# A minibinder against LptC, one side chain at a time

Our target was LptC, the periplasmic protein of the lipopolysaccharide export ABC transporter of Gammaproteobacteria: MFYRTFLVLFLAISFQSWSQEYEIKSEYVEINTRDNQVIYKGDVQFLSEQINFSSNKLVVDQKQEQFSAEGNPINISYIADGQQITGTSMKLELFQNVLSLSGNVQLITGNNKIASDSIVIKLNND

We started from this 64-residue minibinder: DETRYFIDIEKLENGKYKIILSVEDGDESMEIEIESETADEEAVLLLAGFLKALLQVIKKYLLN

A model of the two together, with the target as the first chain:
């Protein structure tokens, strides 16, 4: 019986790690099934293993394959392999493999800082 | 496969800098464009991994 109890606890931890590699919290959620769109509003928190961010609004549009977040500011954190990066912006958007941060963008890693009006990243892979 | 980095910095008329970082890693490529108050190549290189991870996390979890 001890093995079963330990396995249940281990599976519960592992299951949450596998099936919920991320979590979104917000005060309000609106779902538009016609457009496959979800709108999160109010103290929005995206939580994952390596990336966390907070915003006032998050729109996920799976039909258009678009993501957009707005905040004053959006706060972003990244932790991997002993590195910690934090950032702020007013907007965070993804469309067609182009990610943009805009509006008083600041990214900080240790003693290094990028301050910009916008950052655009395009990822191409097969 | 070898990761290759290319950085191009152009000073703009408004006194800001346009920084373009191109990263090639096998079949994958990434281009980062920044309009920045400063021209800090080292900071851009250190942040490239983060920006790629952010894009991939959004695609994987929210748009897949």
């Amino acid at each position: 019986m001890f093995y079963r109890t330990f396995l249940v606890l281990f599976l519960a931890i592992s299951f949450q790690s596998w099936s919920q590699e991320y979590e979104i919290k917000s005060e309000y959620v609106e779902i538009n099934t016609r457009d496959n769109q979800v709108i999160y509003k109010g103290d929005v928190q995206f939580l994952s293993e390596q990336i966390n961010f907070s915003s006032n609004k998050l729109v996920v549009d799976q039909k258009q394959e678009q993501f957009s977040a707005e905040g004053n500011p959006i706060n972003i954190s990244y932790i991997a392999d002993g590195q910690q990066i934090t950032g702020t912006s007013m907007k965070l958007e993804l469309f067609q493999n182009v990610l943009s941060l805009s509006g008083n963008v600041q990214l900080i890693t240790g003693n290094n800082k990028i301050a910009s009006d916008s950052i655009v990243i395009k990822l191409n892979n097969d | 496969d070898e990761t290759r980095y290319f950085i191009d910095i152009e000073k703009l008329e408004n006194g800001k800098y346009k920084i373009i970082l191109s990263v090639e890693d096998g079949d994958e490529s990434m281009e980062i464009e920044i309009e920045s108050e400063t021209a800090d190549e080292e900071a851009v290189l250190l942040l490239a991994g983060f920006l790629k991870a952010l894009l991939q996390v959004i695609k994987k979890y929210l748009l897949n």

The site was built mostly from target β-strands. The binder's third strand paired with the target edge running from A115 to N124, while its helix lay across a hydrophobic face that included target F46, I51, F67, Y78, I85, L99 and L107. Every structure and every effect on binding you will meet here was computed, and none was measured.

## The helix and the hydrophobic face

We began with L47→A/L55→Y. Binder L47 had rested against target I85, L107, T109 and I114, and L55 against L94, L99 and L123. The mutant scored above the starting design and became the baseline. Y55 kept the leucine's partners and added a hydrogen bond to target N97, whereas A47 only grazed L107 and I114. Tyrosine, with a polar tip on a hydrophobic ring, may have outweighed the lost packing, though neither substitution was tested alone.

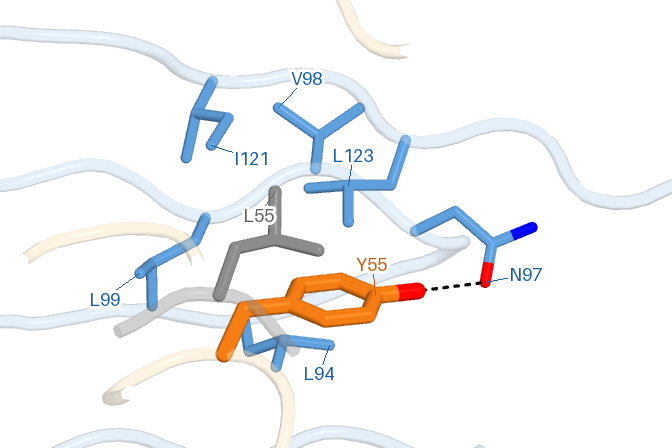
L55→Y near target L94, N97, L99 and L123, with the old side chain gray, the new one orange and target residues blue. Here and below, any dashes link polar atoms that lie close in one sampled model; the text counts only contacts that most of the models share.

Next came E28→S/K59→E. Binder E28 had skimmed target N124 and N125, while K59 had touched L94, formed a salt bridge with E65 and hydrogen-bonded to N97. The ranking hardly moved, and the baseline stayed. E59 lost both polar bonds, while S28 met target F15 and hydrogen-bonded to N125. Either the effects cancelled or neither mattered much.

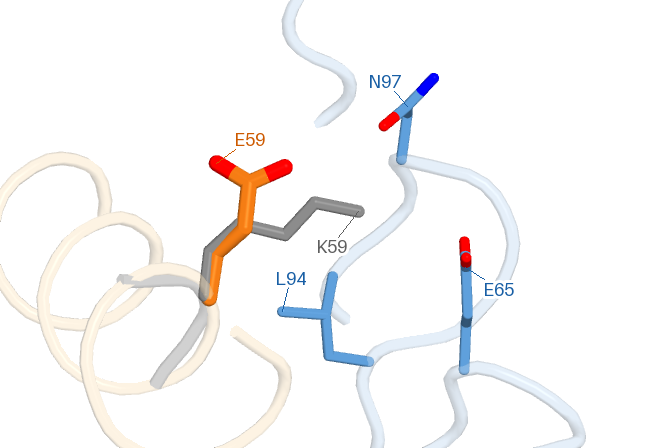
K59→E with target E65, L94 and N97.

Then we had A47→F/L63→F. The binder's alanine had made only glancing contact, and L63 had leaned on target E65, Q66 and F67. The modelled interface improved, and both substitutions were carried forward. As the pose shifted, F47 spread over target I85, L107, I108, T109, K113 and I114, and F63 added V60, Q62 and L94 to the leucine's partners. Broad rings probably covered more surface at both ends of the helix.

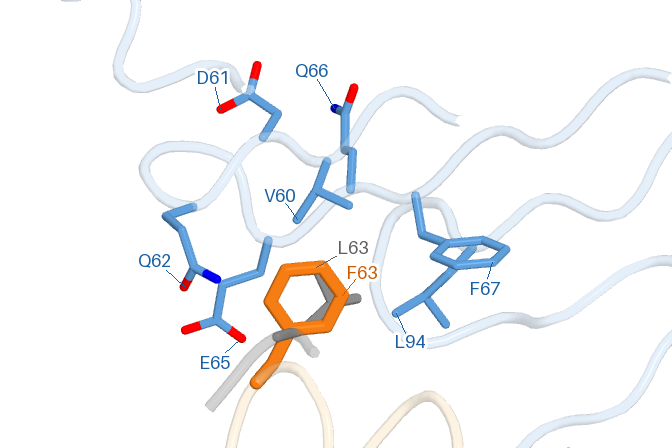
L63→F with target V60, Q62, E65, F67 and L94.

In F50→I/I58→L, the binder's F50 had touched target I51, I76, Y78, I85 and L107, and its I58 had touched F67, L92, L94 and L99. This mutant ranked lower than the baseline. The pose moved, leaving I50 with just target I85 and T109, and L58 with F46 and I51. Both replacements were hydrophobic, so shape and reach were the likely problem.

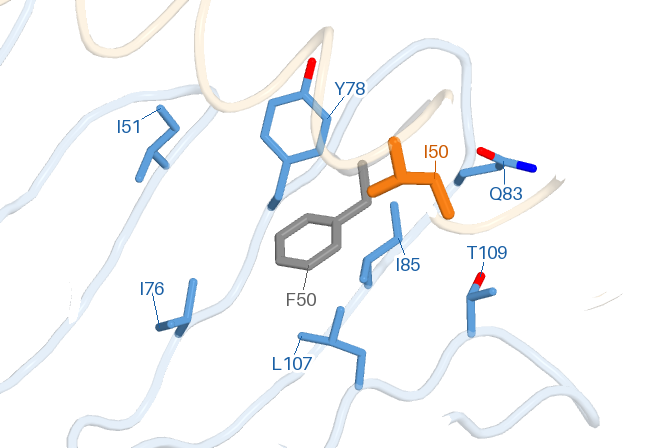
F50→I with target I51, I76, Y78, I85 and L107.

E28→N/F47→M replaced a binder glutamate that now lay against target L123, and the ring spanning I85, L107 and I114. It was predicted to bind far worse. N28 only brushed target N124 and N125, and binder S29 lost its hydrogen bond to the N125 backbone. M47 kept all the ring's partners except K113. A flexible chain may have filled that patch less snugly, but the contacts did not fully explain so large a drop.

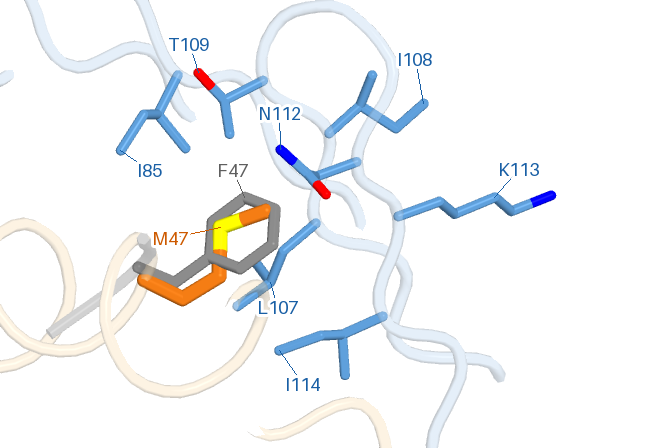
F47→M with target I85, L107, T109, K113 and I114.

## The margins of the site

Consider E33→Q/Y61→F. Binder E33 had paired through its backbone with target V120, and Y61 had touched Q20 and S48. The mutant scored level with the baseline and was not kept. Q33 preserved the pairing. F61 settled among target Y22, I24, F46, V60 and F67, but binder L62 lost Y22 and V60, so one residue seemed simply to take over from its neighbor.

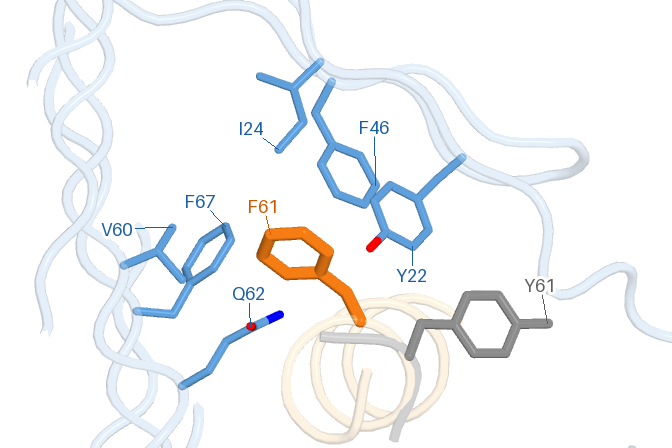
Y61→F, with the old binder laid onto the new pose, among target Y22, I24, F46, V60 and F67.

With L46→A/K52→R, the binder exchanged a leucine that touched target T109 and N112, and a lysine with no consistent partner. The mutant ranked higher and became our baseline. A46 still touched target N112, and its backbone hydrogen-bonded to Q83; R52 found no lasting contact. Binder I34 also picked up target I114. Perhaps a smaller side chain let the helix settle among polar neighbors, although the arginine could have contributed indirectly.

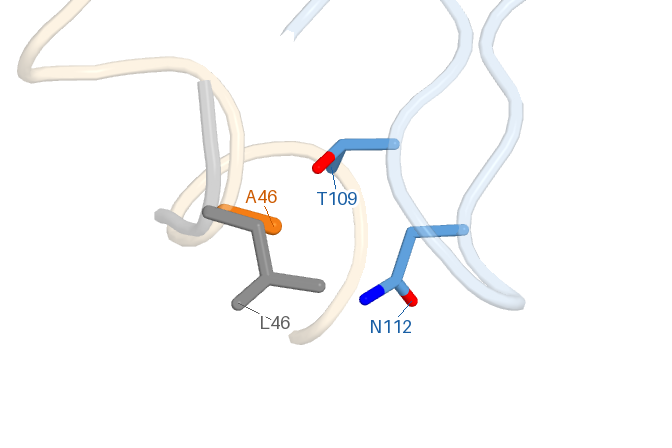
L46→A with target T109 and N112.

S29→T/Y61→R followed. Binder S29 had paired with the backbone of target N124, and Y61 now touched Q20, Y22 and S48. Predicted binding was essentially unchanged, so neither substitution was retained. T29 kept the pairing, and R61 lay against target E21 instead. The tyrosine's contacts were apparently replaceable.

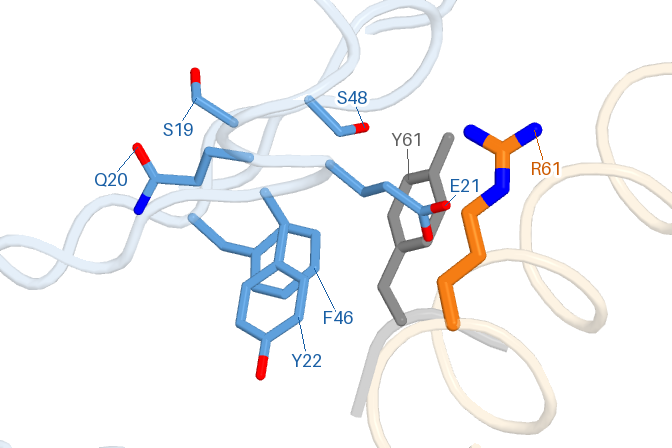
Y61→R with target Q20, E21, Y22 and S48.

D27→N/Y61→R took that tyrosine off target Q20, Y22 and S48 again, and altered a binder loop residue with no regular partner. It ranked alongside the baseline. N27 just reached target D126, and R61 scarcely met Y22, suggesting that little depended on either side chain.

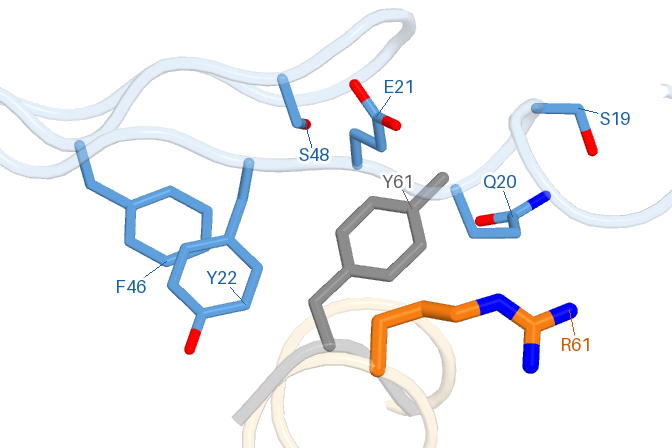
Y61→R near target S19, Q20, Y22 and F46.

D27→N/S29→T combined the substitutions at the binder's unengaged aspartate and at the serine opposite target N124. The modelled interface neither improved nor deteriorated. T29 held its pairing, and N27 added a backbone hydrogen bond with target D126. A bond at the very end of a chain, where strands tend to fray, may be worth little.

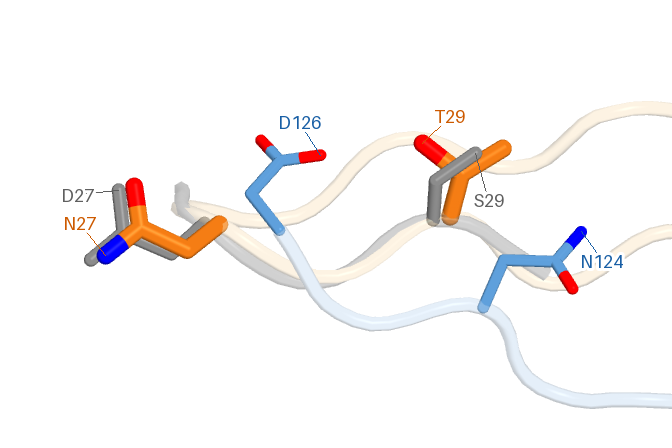
S29→T and D27→N with target N124 and D126.

In Q56→E/Y61→R, the binder's glutamine had no steady partner in the baseline, and its tyrosine sat by target Q20, Y22 and S48. Again the mutant scored about the same. E56 stayed unengaged and R61 only skimmed target E21 and Y22, so both new charges probably faced mostly water.

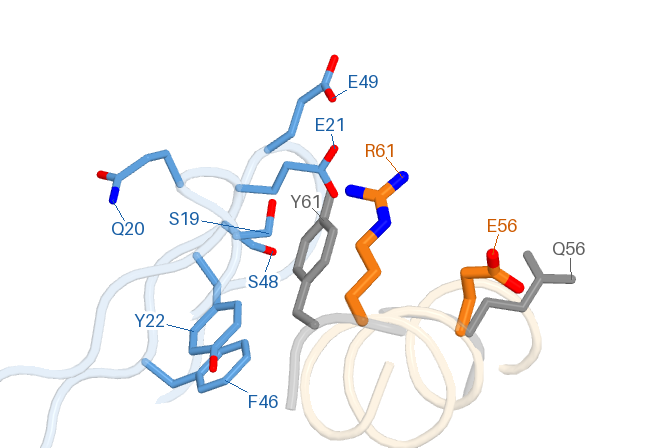
Y61→R and Q56→E near target E21, Y22 and E49.

V57→T/Y61→R paired the same tyrosine substitution with one at a binder valine touching target F46 and I51. The ranking held steady. T57, close to valine in shape, kept both contacts. R61 formed a salt bridge with target E49, but exposed ion pairs often yield little, and this one brought no evident net gain.

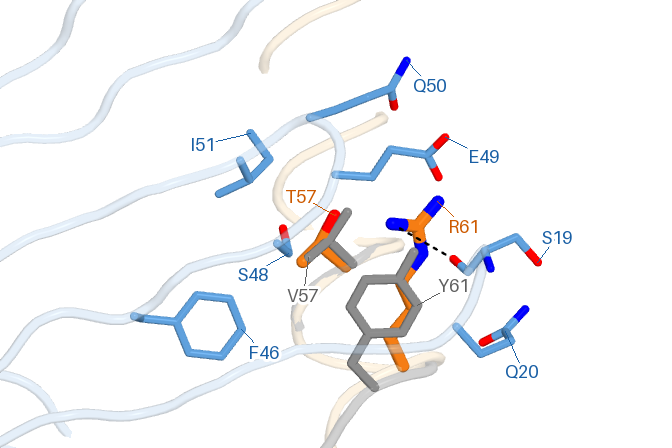
Y61→R and V57→T with target F46, E49 and I51.

## The paired strand and the helix beside it

S29→T/M30→L altered adjacent binder residues, the serine paired with target N124 and the methionine lying on I121 and L123. It was predicted to bind about as well as the baseline. All those contacts survived, so leucine seemed an adequate hydrophobic stand-in.

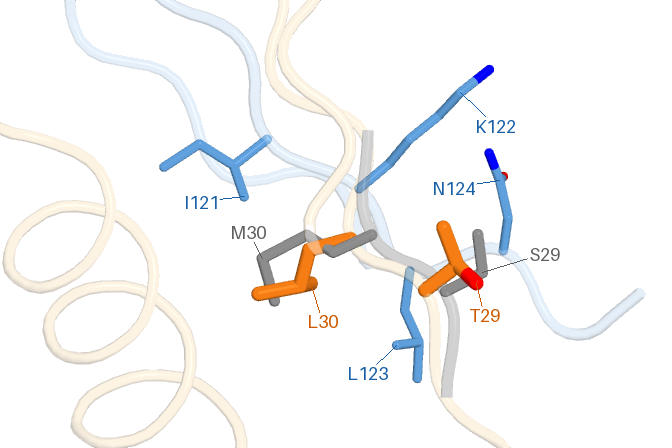
M30→L and S29→T with target I121, L123 and N124.

Now take S29→E/L54→R. Binder S29 had its backbone bond to target N124, and L54 sat among I51, I76, L99 and L101. The mutant scored far below the baseline. No reliable binding pose emerged, so there were no new contacts to inspect. Forcing a charge into that hydrophobic pocket was the likeliest cause, though the glutamate could not be excluded.

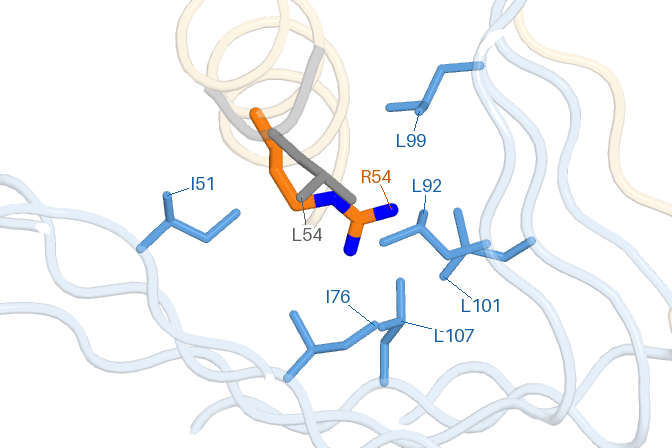
L54→R with target I51, I76, L99 and L101.

For E33→L/E35→N, binder E33 had paired with target V120, and E35 had bonded to S116, D117 and S118 through its backbone, with its charge near that of D117. The mutant ranked neither higher nor lower. The backbone bonds persisted, while N35 removed the like-charge pairing and added a hydrogen bond to target S118. The main chain appeared to do the work here.

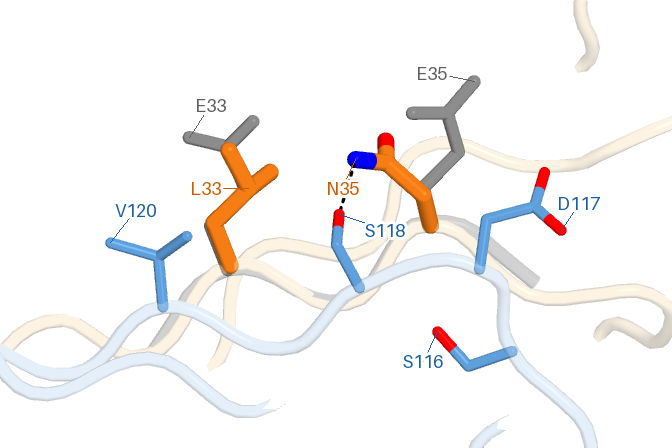
E35→N and E33→L with target S116, D117, S118 and V120.

E33→Y/K60→R changed the binder glutamate opposite target V120 and a lysine that grazed Q20. The modelled interface came out much as before. Y33 kept the pairing and laid its ring on target V120 and K122, but binder E31 lost its side-chain contact with K122, perhaps an even trade. R60 made no lasting contact.

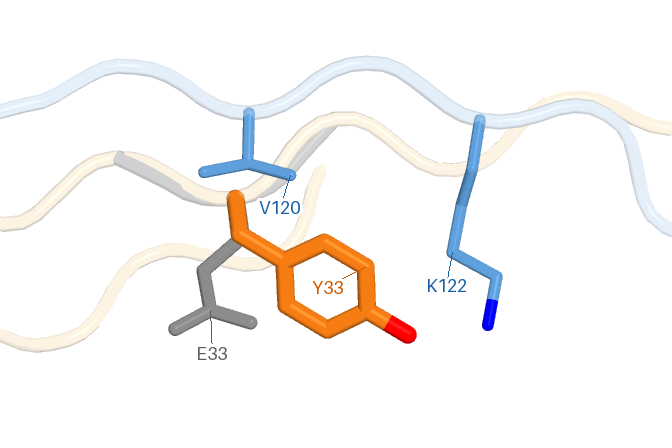
E33→Y with target V120 and K122.

## The aromatic residues of the helix

F47→T/F63→N replaced binder rings that covered the target patches around I85, L107 and I114 and around V60, F67 and L94. The modelled interface deteriorated. T47 reached only target L107 and I114, and N63 had no steady partner. Small polar side chains presumably left both surfaces poorly covered, though we could not divide the loss between them.

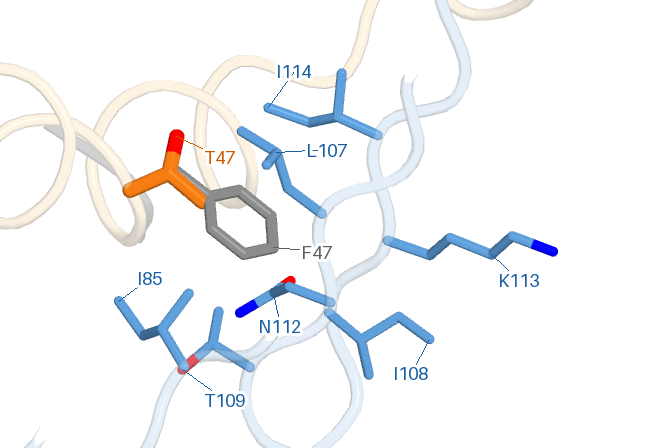
F47→T with target I85, L107, T109 and I114.

In E33→D/F50→Y, binder E33 had paired with target V120, and F50 had touched I51, I76, Y78, I85 and L107. This mutant scored below the baseline. D33 kept the pairing, but Y50 lost target I51 and I76, as isoleucine had. The hydroxyl may have suited that pocket poorly. Aspartate also tends to weaken β-strands, so it may have shared the responsibility.

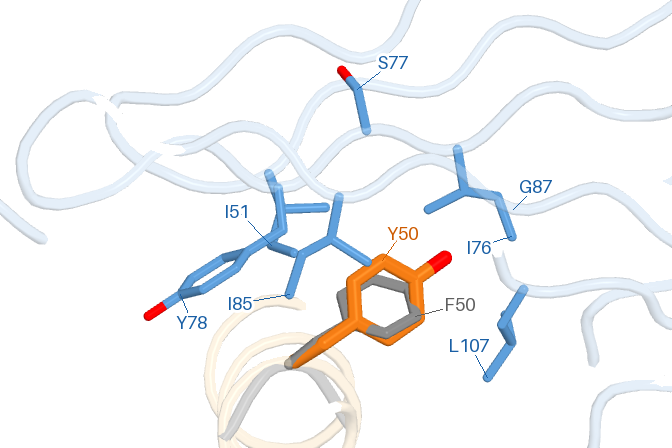
F50→Y with target I51, I76, Y78, I85 and L107.

K60→L/Y61→R changed the binder lysine skimming target Q20 and the tyrosine touching Q20, Y22 and S48. Predicted binding stayed about level, and the baseline stood. L60 found no regular partner, and R61 only brushed target Q20, Y22 and Q50, consistent with both positions being peripheral.

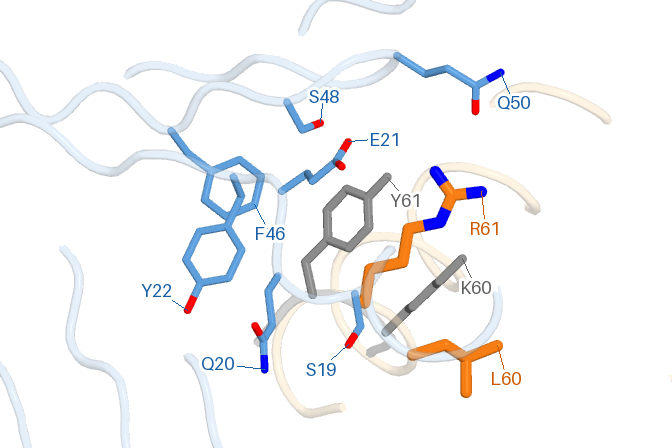
Y61→R and K60→L near target Q20, Y22 and Q50.

## What this surface asks of a binder

The best design carried L46→A/L47→F/K52→R/L55→Y/L63→F and was predicted to bind far better than the start, with a confidently modelled interface. Here is its sequence: DETRYFIDIEKLENGKYKIILSVEDGDESMEIEIESETADEEAVLAFAGFLRALYQVIKKYLFN

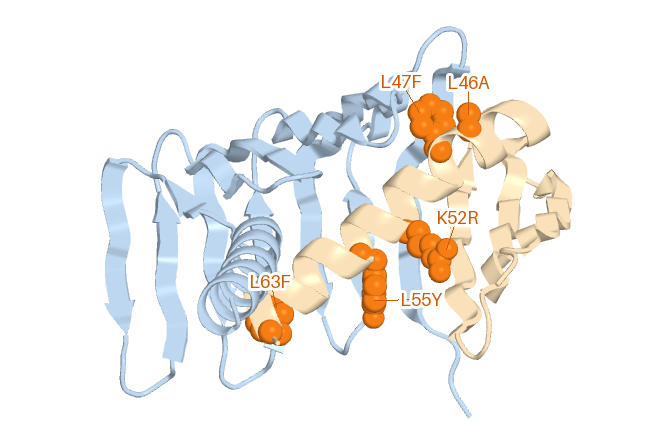
The whole final complex, with the target pale blue, the binder pale orange and side chains that differ from the start as orange spheres.

Remember that substitutions came in pairs, so preferences at single positions remain inferences. The predictions favored a binder strand paired with target A115 to N124, with hydrophobic side chains at binder positions 30, 32 and 34 covering target I114, I119, I121 and L123.

On the helix, they favored phenylalanine at 47 over target I85, L107 and I114, at 50 against I76 and Y78, and at 63 by V60, F67 and L94. Aliphatic L54 and I58 filled the hydrophobic middle, while Y55 combined packing with a hydrogen bond to target N97. A small residue suited binder position 46, and positions 27, 56, 60 and 61 tolerated change without gain.

The predictions argued against putting a charge at 54, replacing F50 with isoleucine or tyrosine, and trading the rings at 47 and 63 for small polar residues. Even methionine at 47 came with a large loss. Extra polar bonds at the rim earned little; what the models favored most was well-fitted hydrophobic side chains beside an intact strand pairing.